# A minibinder against an NYN domain-containing protein

The starting design is a 72-residue minibinder that lays its first strand alongside a strand of its target, an NYN domain-containing protein.

Target sequence: MNLSDIKTKSIGKNRYKIAIGTDYPNIEIGLKKSGWPIPFDYEVIENFAKQKGEIILSRIYGDWSYLRNSKMFLSQFDVELVDVPHVLVMGQRMKDTVDTKMAMDTGMMLYEYPEIDMVIMVSGDADFIPVIKTLKQFKSIKVIIIGERESMSDSYGGVADQTFFYQYIADMD

Starting design: SLIQEARIEFEELKPDLNDAGTPGVFAVLTITDDNGKIDHYPALAWEKTMDEAKQRAYNKNKAAFKELLENQ

Structure prediction before any mutation:
């Protein structure tokens, strides 16, 4: 395949009504491993979304008792920080349940805000694949995945409408 | 893995998304490899004319594509 084989197309401009859900533990872990700055820069996500339309709501999910410095930094943005404590078993921290909470919230908010026609999910976690499939079966929406480059699941291809690496969106301008 | 398909899709941006009021384009290079993996590479450009904005965003996508070809 060579450069002359690239097909090009202009597509119509749409102004979407956008919901954003961020799986903060997932993206932070990936950025740490790849040597990128933490906390992640939410303005990167916000600017990307504003190119696509109007942000109706944006939520960042995490166990904020562990992430105090990140919580302080992220609190400066126009975003809801949703506290998702780890599930405890016998007094030990057992499981991060962010993906479960985020999935349920996404389903509920599409009911509560029927004007939403784009969902941006910031996570590389393949556990969201069944969620995306279900959402697209029941509602005509665009789903965009943004994940950390080194930790993004290869399984998103053909499920989400688009998948981007956070690092590339941060550098796209 | 080997690149099986590549396409670039342009989305024209309204002038009111830029304080200068100049044309802009969001371009997405979509790559499909021989395992069915799909990747997207964004480019954004603002220029005096839409044609110039498209050319600049296209050139960014072509540079990314060329790098991918060299590394496969």
């Amino acid at each position: 395949m060579n450069l002359s084989d690239i097909k090009t197309k202009s597509i119509g401009k749409n102004r979407y009504k956008i919901a954003i859900g961020t799986d903060y533990p997932n993206i932070e872990i990936g950025l740490k491993k790849s040597g990128w700055p933490i906390p992640f820069d939410y303005e990167v996500i916000e600017n990307f979304a504003k190119q696509k339309g109007e942000i109706i709501l944006s939520r960042i999910y995490g166990d904020w008792s562990y992430l105090r410095n990140s919580k302080m930094f992220l609190s400066q943005f126009d975003v809801e920080l949703v506290d998702v404590p780890h599930v405890l078993v016998m007094g030990q921290r057992m499981k991060d349940t962010v993906d479960t909470k985020m999935a349920m919230d996404t389903g509920m908010m599409l009911y509560e805000y029927p004007e939403i026609d784009m969902v941006i999910m910031v996570s590389g976690d393949a556990d969201f694949i069944p969620v995306i499939k279900t959402l697209k079966q029941f509602k005509s929406i665009k789903v965009i995945i943004i994940g950390e480059r080194e930790s993004m699941s290869d399984s998103y291809g053909g499920v989400a409408d688009q998948t981007f690496f956070y690092q590339y969106i941060a550098d796209m301008d | 893995s080997l690149i099986q398909e590549a396409r670039i899709e342009f989305e024209e941006l309204k002038p009111d998304l830029n304080d200068a009021g100049t044309p802009g384009v969001f371009a997405v290079l979509t790559i499909t490899d021989d395992n069915g993996k799909i990747d997207h590479y964004p480019a954004l450009a603002w220029e005096k004319t839409m044609d110039e904005a498209k050319q600049r965003a296209y050139n960014k996508n072509k540079a990314a594509f060329k790098e991918l070809l060299e590394n496969q």

Binder residues A6, I8 and F10 form backbone hydrogen bonds with target K7, K9 and I11. On the binder's second and third strands, F26, V28, P42 and L44 cover a largely hydrophobic target surface that includes F48, F164, Y168 and M172. The binder's helix rests against the target's N-terminal segment.

All structures and binding outcomes here are computed by a model rather than measured. Each candidate is built on and compared with the current lead, initially the starting design.

## 1. H40F

Binder H40, in the third strand, lies against target Q162 and F164 and hydrogen-bonds to the backbone of T163. Introduce H40F and the result is a steep decline in predicted binding. The model cannot place this candidate reliably. Phenylalanine keeps a ring but lacks histidine's nitrogens, so losing the hydrogen bond is a plausible cause.

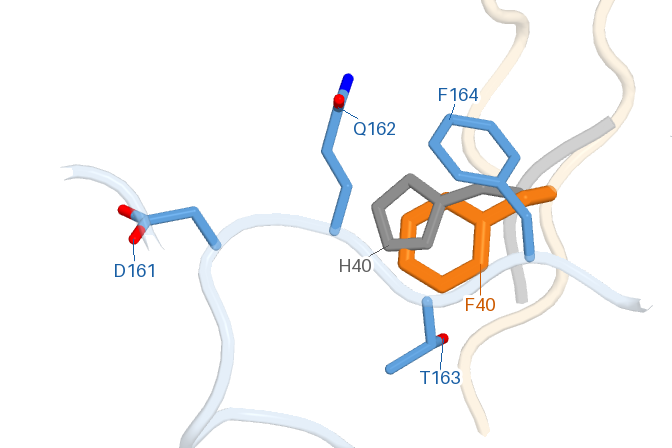
H40F overlaid on the lead's pose, with the old side chain gray, the new one orange, and target D161, Q162, T163 and F164 blue. These views use one predicted model apiece and draw its polar contacts as dashes; the discussion ignores those that don't recur across predictions.

## 2. I8D

Binder I8 touches target I6 and pairs through its backbone with K7 and K9. With I8D, predicted affinity worsens sharply, and no dependable binding arrangement emerges. Aspartate is charged and a poor strand former, so it probably undermines both packing and pairing.

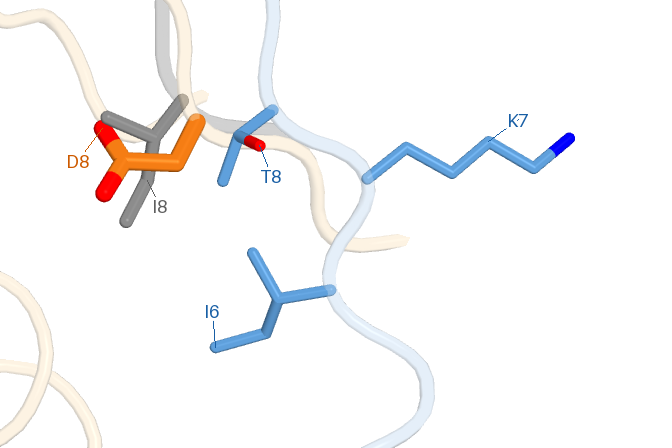
I8D overlaid on the lead's pose, beside target I6, K7 and T8.

## 3. L44I

Binder L44, in the third strand, contacts target Q51, M172 and D173. L44I is computed to be unfavorable, and the binder's placement becomes uncertain. Isoleucine has the same volume but branches nearer the backbone, which suggests that shape matters here.

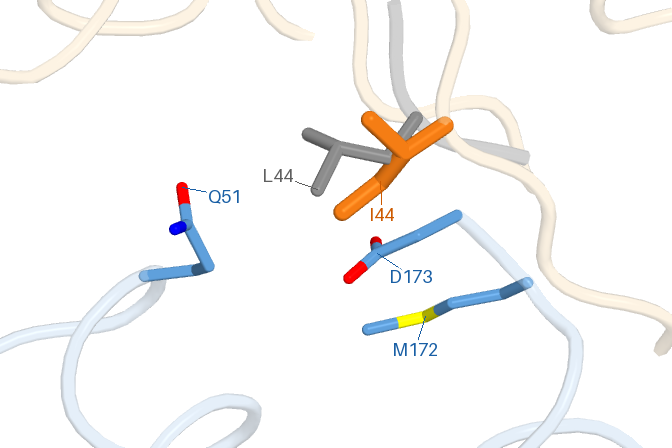
L44I with target Q51, M172 and D173.

## 4. E5Q

Binder E5, in the first strand, only grazes target M1. The modelled effect of E5Q is strongly unfavorable for binding, with no trustworthy structure for the complex. The lost negative charge may matter, but so faint a contact does not explain the result.

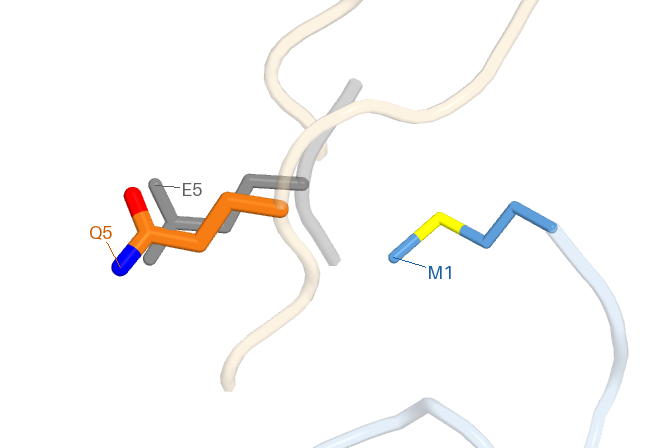
E5Q overlaid on the lead's pose, near target M1.

## 5. I3M

Binder I3, in the opening loop, rests on target M1. With I3M, predicted binding comes out much weaker than for the current lead, and the model settles on no clear pose. Long, flexible methionine may hold this end less well than a compact, branched side chain.

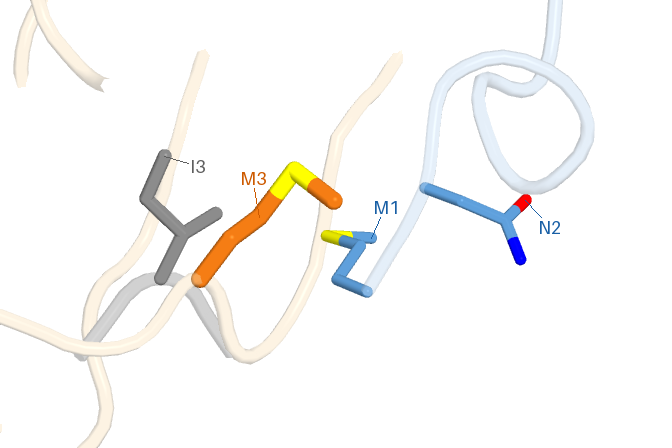
I3M overlaid on the lead's pose, near target M1 and N2.

## 6. A43Y

Binder A43, in the third strand, scarcely reaches target M172. Per the model, A43Y probably lowers affinity greatly. There is no reliable complex to inspect, but neighboring strand residues point in opposite directions. Since binder P42 and L44 face the target, a tyrosine between them may crowd the binder's own fold.

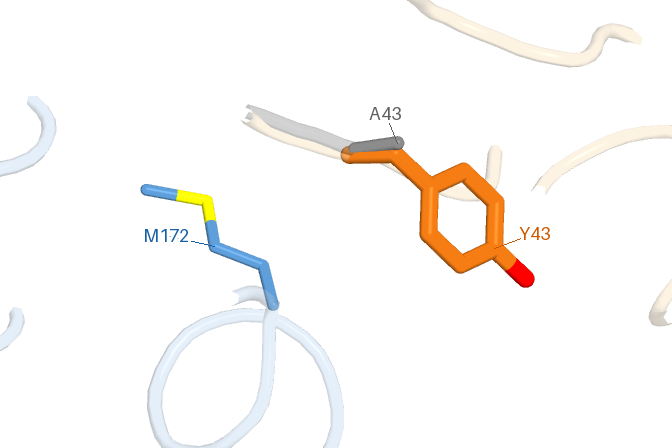
A43Y with target M172.

## 7. A6T

Binder A6 sits against target M1 and shares a backbone hydrogen bond with K7. Introducing A6T brings a large decline in predicted binding and leaves the docking unresolved. Threonine usually suits strands, so its added bulk or polarity is the likelier problem.

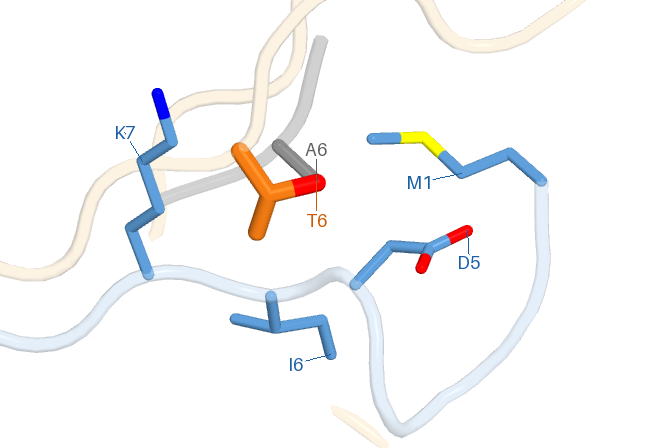
A6T overlaid on the lead's pose, beside target M1, D5, I6 and K7.

## 8. K14D

Binder K14, in the loop after the first strand, lies against target R15. With K14D, predicted affinity improves, and this candidate becomes the current lead. The aspartate only brushes target K13. The likely benefit is electrostatic: a negative charge replaces a positive one near the target's basic K13 and R15.

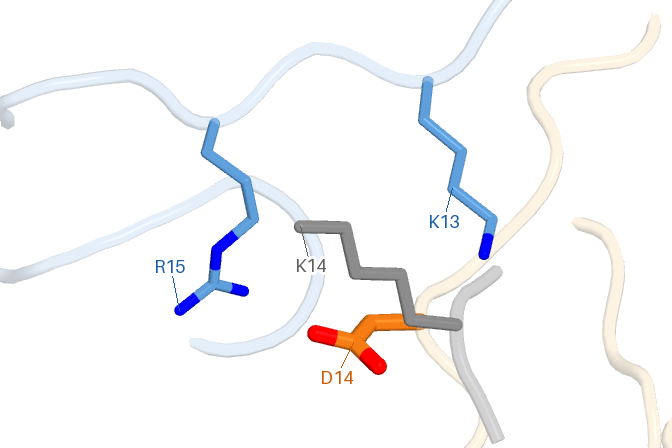
K14D with target K13 and R15.

## 9. I3S

This substitution puts serine in place of the binder isoleucine that covers target M1. I3S is predicted to be unfavorable. Serine keeps no lasting hold on the target, while binder A6 loses target M1 and binder F65 loses target N2. A hydrophobic side chain here apparently helps steady the target's N-terminus.

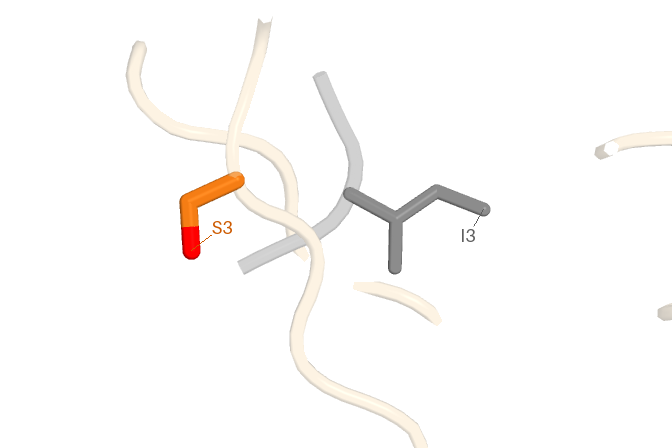
I3S with the lead overlaid on the new pose and no target residue close enough to draw.

## 10. R7L

Binder R7, in the first strand, leans on target K7. The computed effect of R7L is neutral, and it is not carried forward. Leucine touches target K7 and T8, and binder A6 and L69 gain target I6 and L3, respectively. Binder F65 loses target N2, so the changes may cancel.

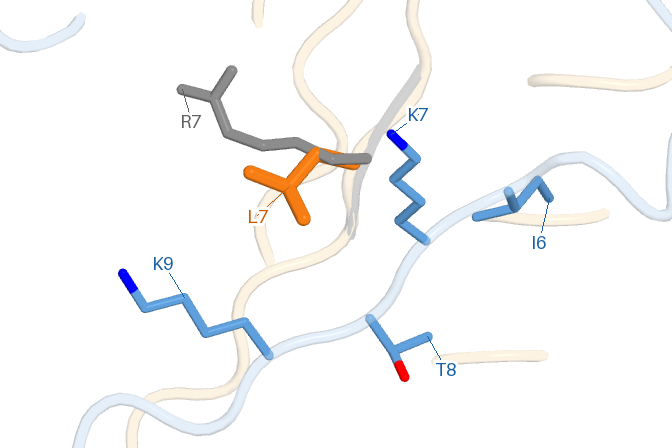
R7L with target I6, K7, T8 and K9.

## 11. K60R

Binder K60, in the helix, makes marginal contact with target M172 and D173. With K60R, modelled binding comes out weaker than for the current lead. Yet arginine rests on target D173 and hydrogen-bonds to the backbone of D171, M172 and D173. Binder D14 also gains a salt bridge to target R15, and binder W46 a hydrogen bond to target Q51. These gains leave the decline unexplained and show that added contacts need not improve a prediction.

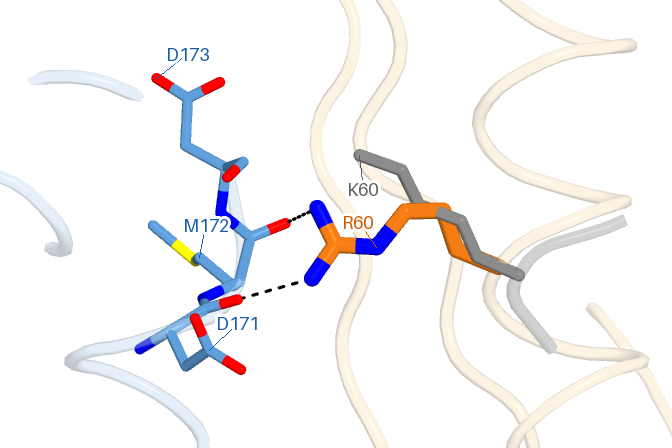
K60R with target D171, M172 and D173.

## 12. E9I

In the current lead, first-strand residue E9 lightly touches target K9 and I11. Per the model, E9I probably lowers affinity. Isoleucine settles against target I11, and binder F10 gains target S10. That packing may not repay the loss of a negative charge near target K9.

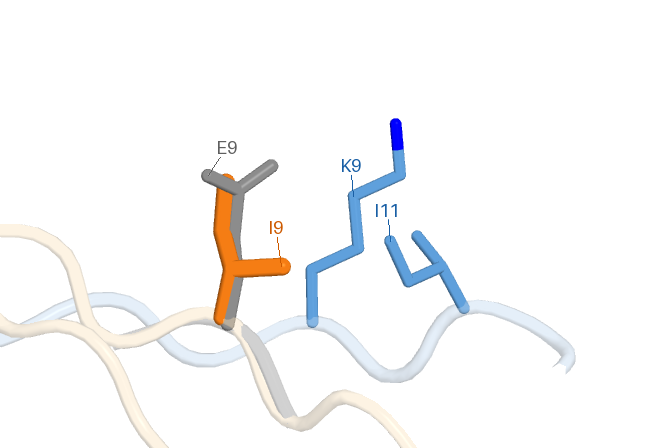
E9I with target K9 and I11.

## 13. I3V

Here binder I3, which contacts target M1, is shortened by one carbon. Introduce I3V and predicted binding shows little shift, so the lead keeps isoleucine. Valine only skims target M1. Unlike methionine and serine, it shares isoleucine's hydrophobic, beta-branched shape, which may be what this position needs.

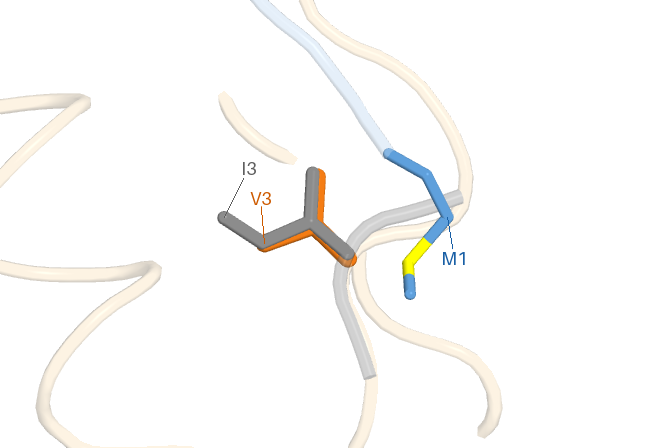
I3V with target M1.

## 14. A6L

Leucine replaces binder A6, which touches target M1 and pairs with the backbone of K7. With A6L, predicted affinity worsens. Leucine reaches target M1 and I6, but the backbone hydrogen bond disappears, and binder F65 loses target N2 and I6. Together with A6T, this suggests that larger side chains disturb the close approach of the strands.

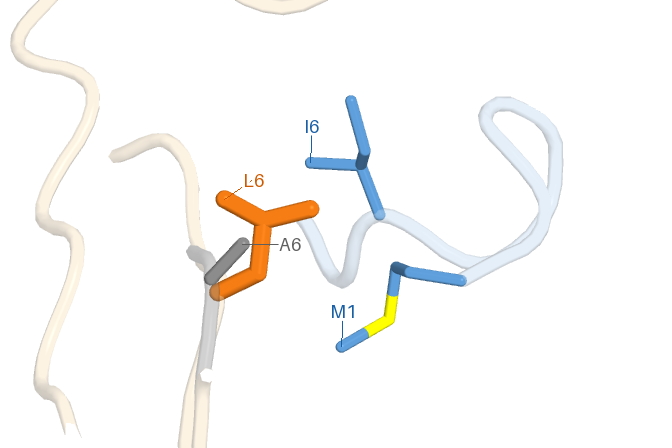
A6L with target M1 and I6.

## 15. V28T

Binder V28, in the second strand, sits against target F164. V28T is computed to be strongly favorable, making K14D+V28T the current lead. Threonine keeps the contact with target F164. Binder F26 gains target Q51, binder D39 gains target F165, and binder H40 adds a hydrogen bond between its backbone and that of target T163. Exchanging a methyl for a hydroxyl preserves shape and may let the sheet seat more closely, though the hydroxyl's own role is unclear.

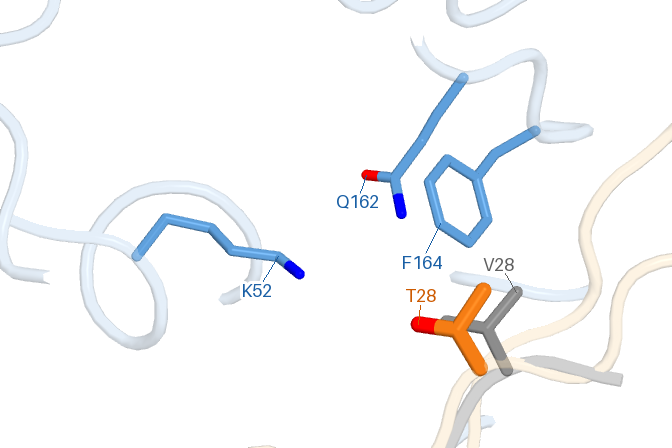
V28T with target K52, Q162 and F164.

## 16. R7L

In the new lead, binder R7 has only glancing contact with target I6 and K7. The predicted effect of R7L is again neutral, and arginine stays. Leucine meets target K7 and T8, binder A6 and K62 gain target I6, and binder L69 gains target M1, while binder F65 loses target N2. Similar outcomes in both backgrounds suggest that this position does not require a charge.

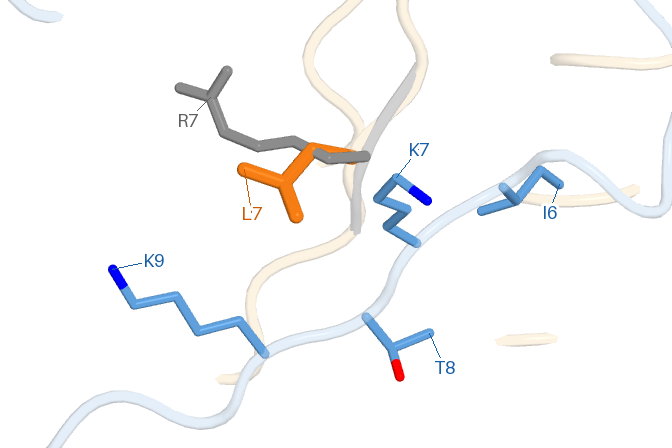
R7L with target I6, K7, T8 and K9 nearby.

## 17. A64I

Binder A64, in the helix, has no persistent contact with the target. With A64I, predicted binding comes out stronger than for the current lead, and the substitution is kept. Isoleucine reaches target Y168, probably covering aromatic surface that alanine is too short to touch.

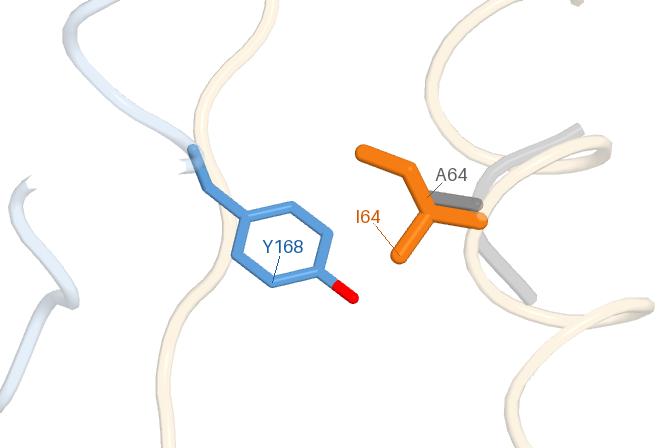
A64I with target Y168.

## The final design and what the target favors

The best candidate is K14D+V28T+A64I. Its interface is modelled with confidence, and it is predicted to bind far better than the starting design.

Final sequence: SLIQEARIEFEELDPDLNDAGTPGVFATLTITDDNGKIDHYPALAWEKTMDEAKQRAYNKNKAIFKELLENQ

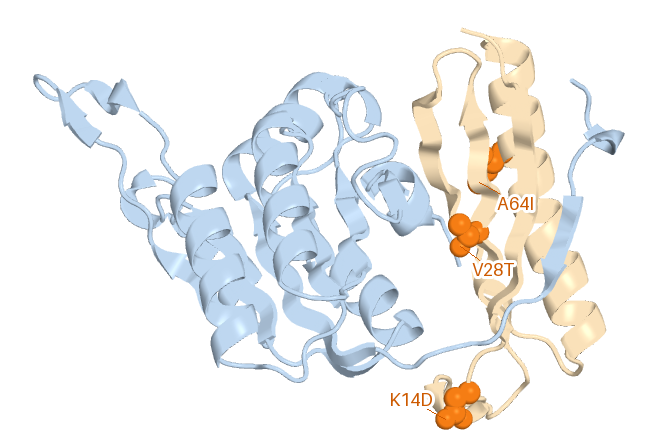
The final complex, with the target pale blue, the binder pale orange, and the side chains from K14D+V28T+A64I as orange spheres.

The predictions favor a binder that pairs with the target's backbone in two places: through A6, I8 and F10 along target K7 to I11, and through H40 at target T163. Position 6 does best small, position 8 hydrophobic, and position 40 with a side chain able to hydrogen-bond. Binder F26, P42 and L44 cover the hydrophobic surface, with threonine preferred over valine at 28, beside target F164. Isoleucine at 64 extends the coverage of target Y168, and isoleucine or valine suits position 3.

The predictions also favor acidic residues at binder positions 5, 9 and 14, while position 7 accepts arginine or leucine. They argue against bulk at 6 or 43, aspartate at 8, phenylalanine at 40, and methionine or serine at 3. Even conservative substitutions need checking, since E5Q, L44I and K60R all weaken predicted binding.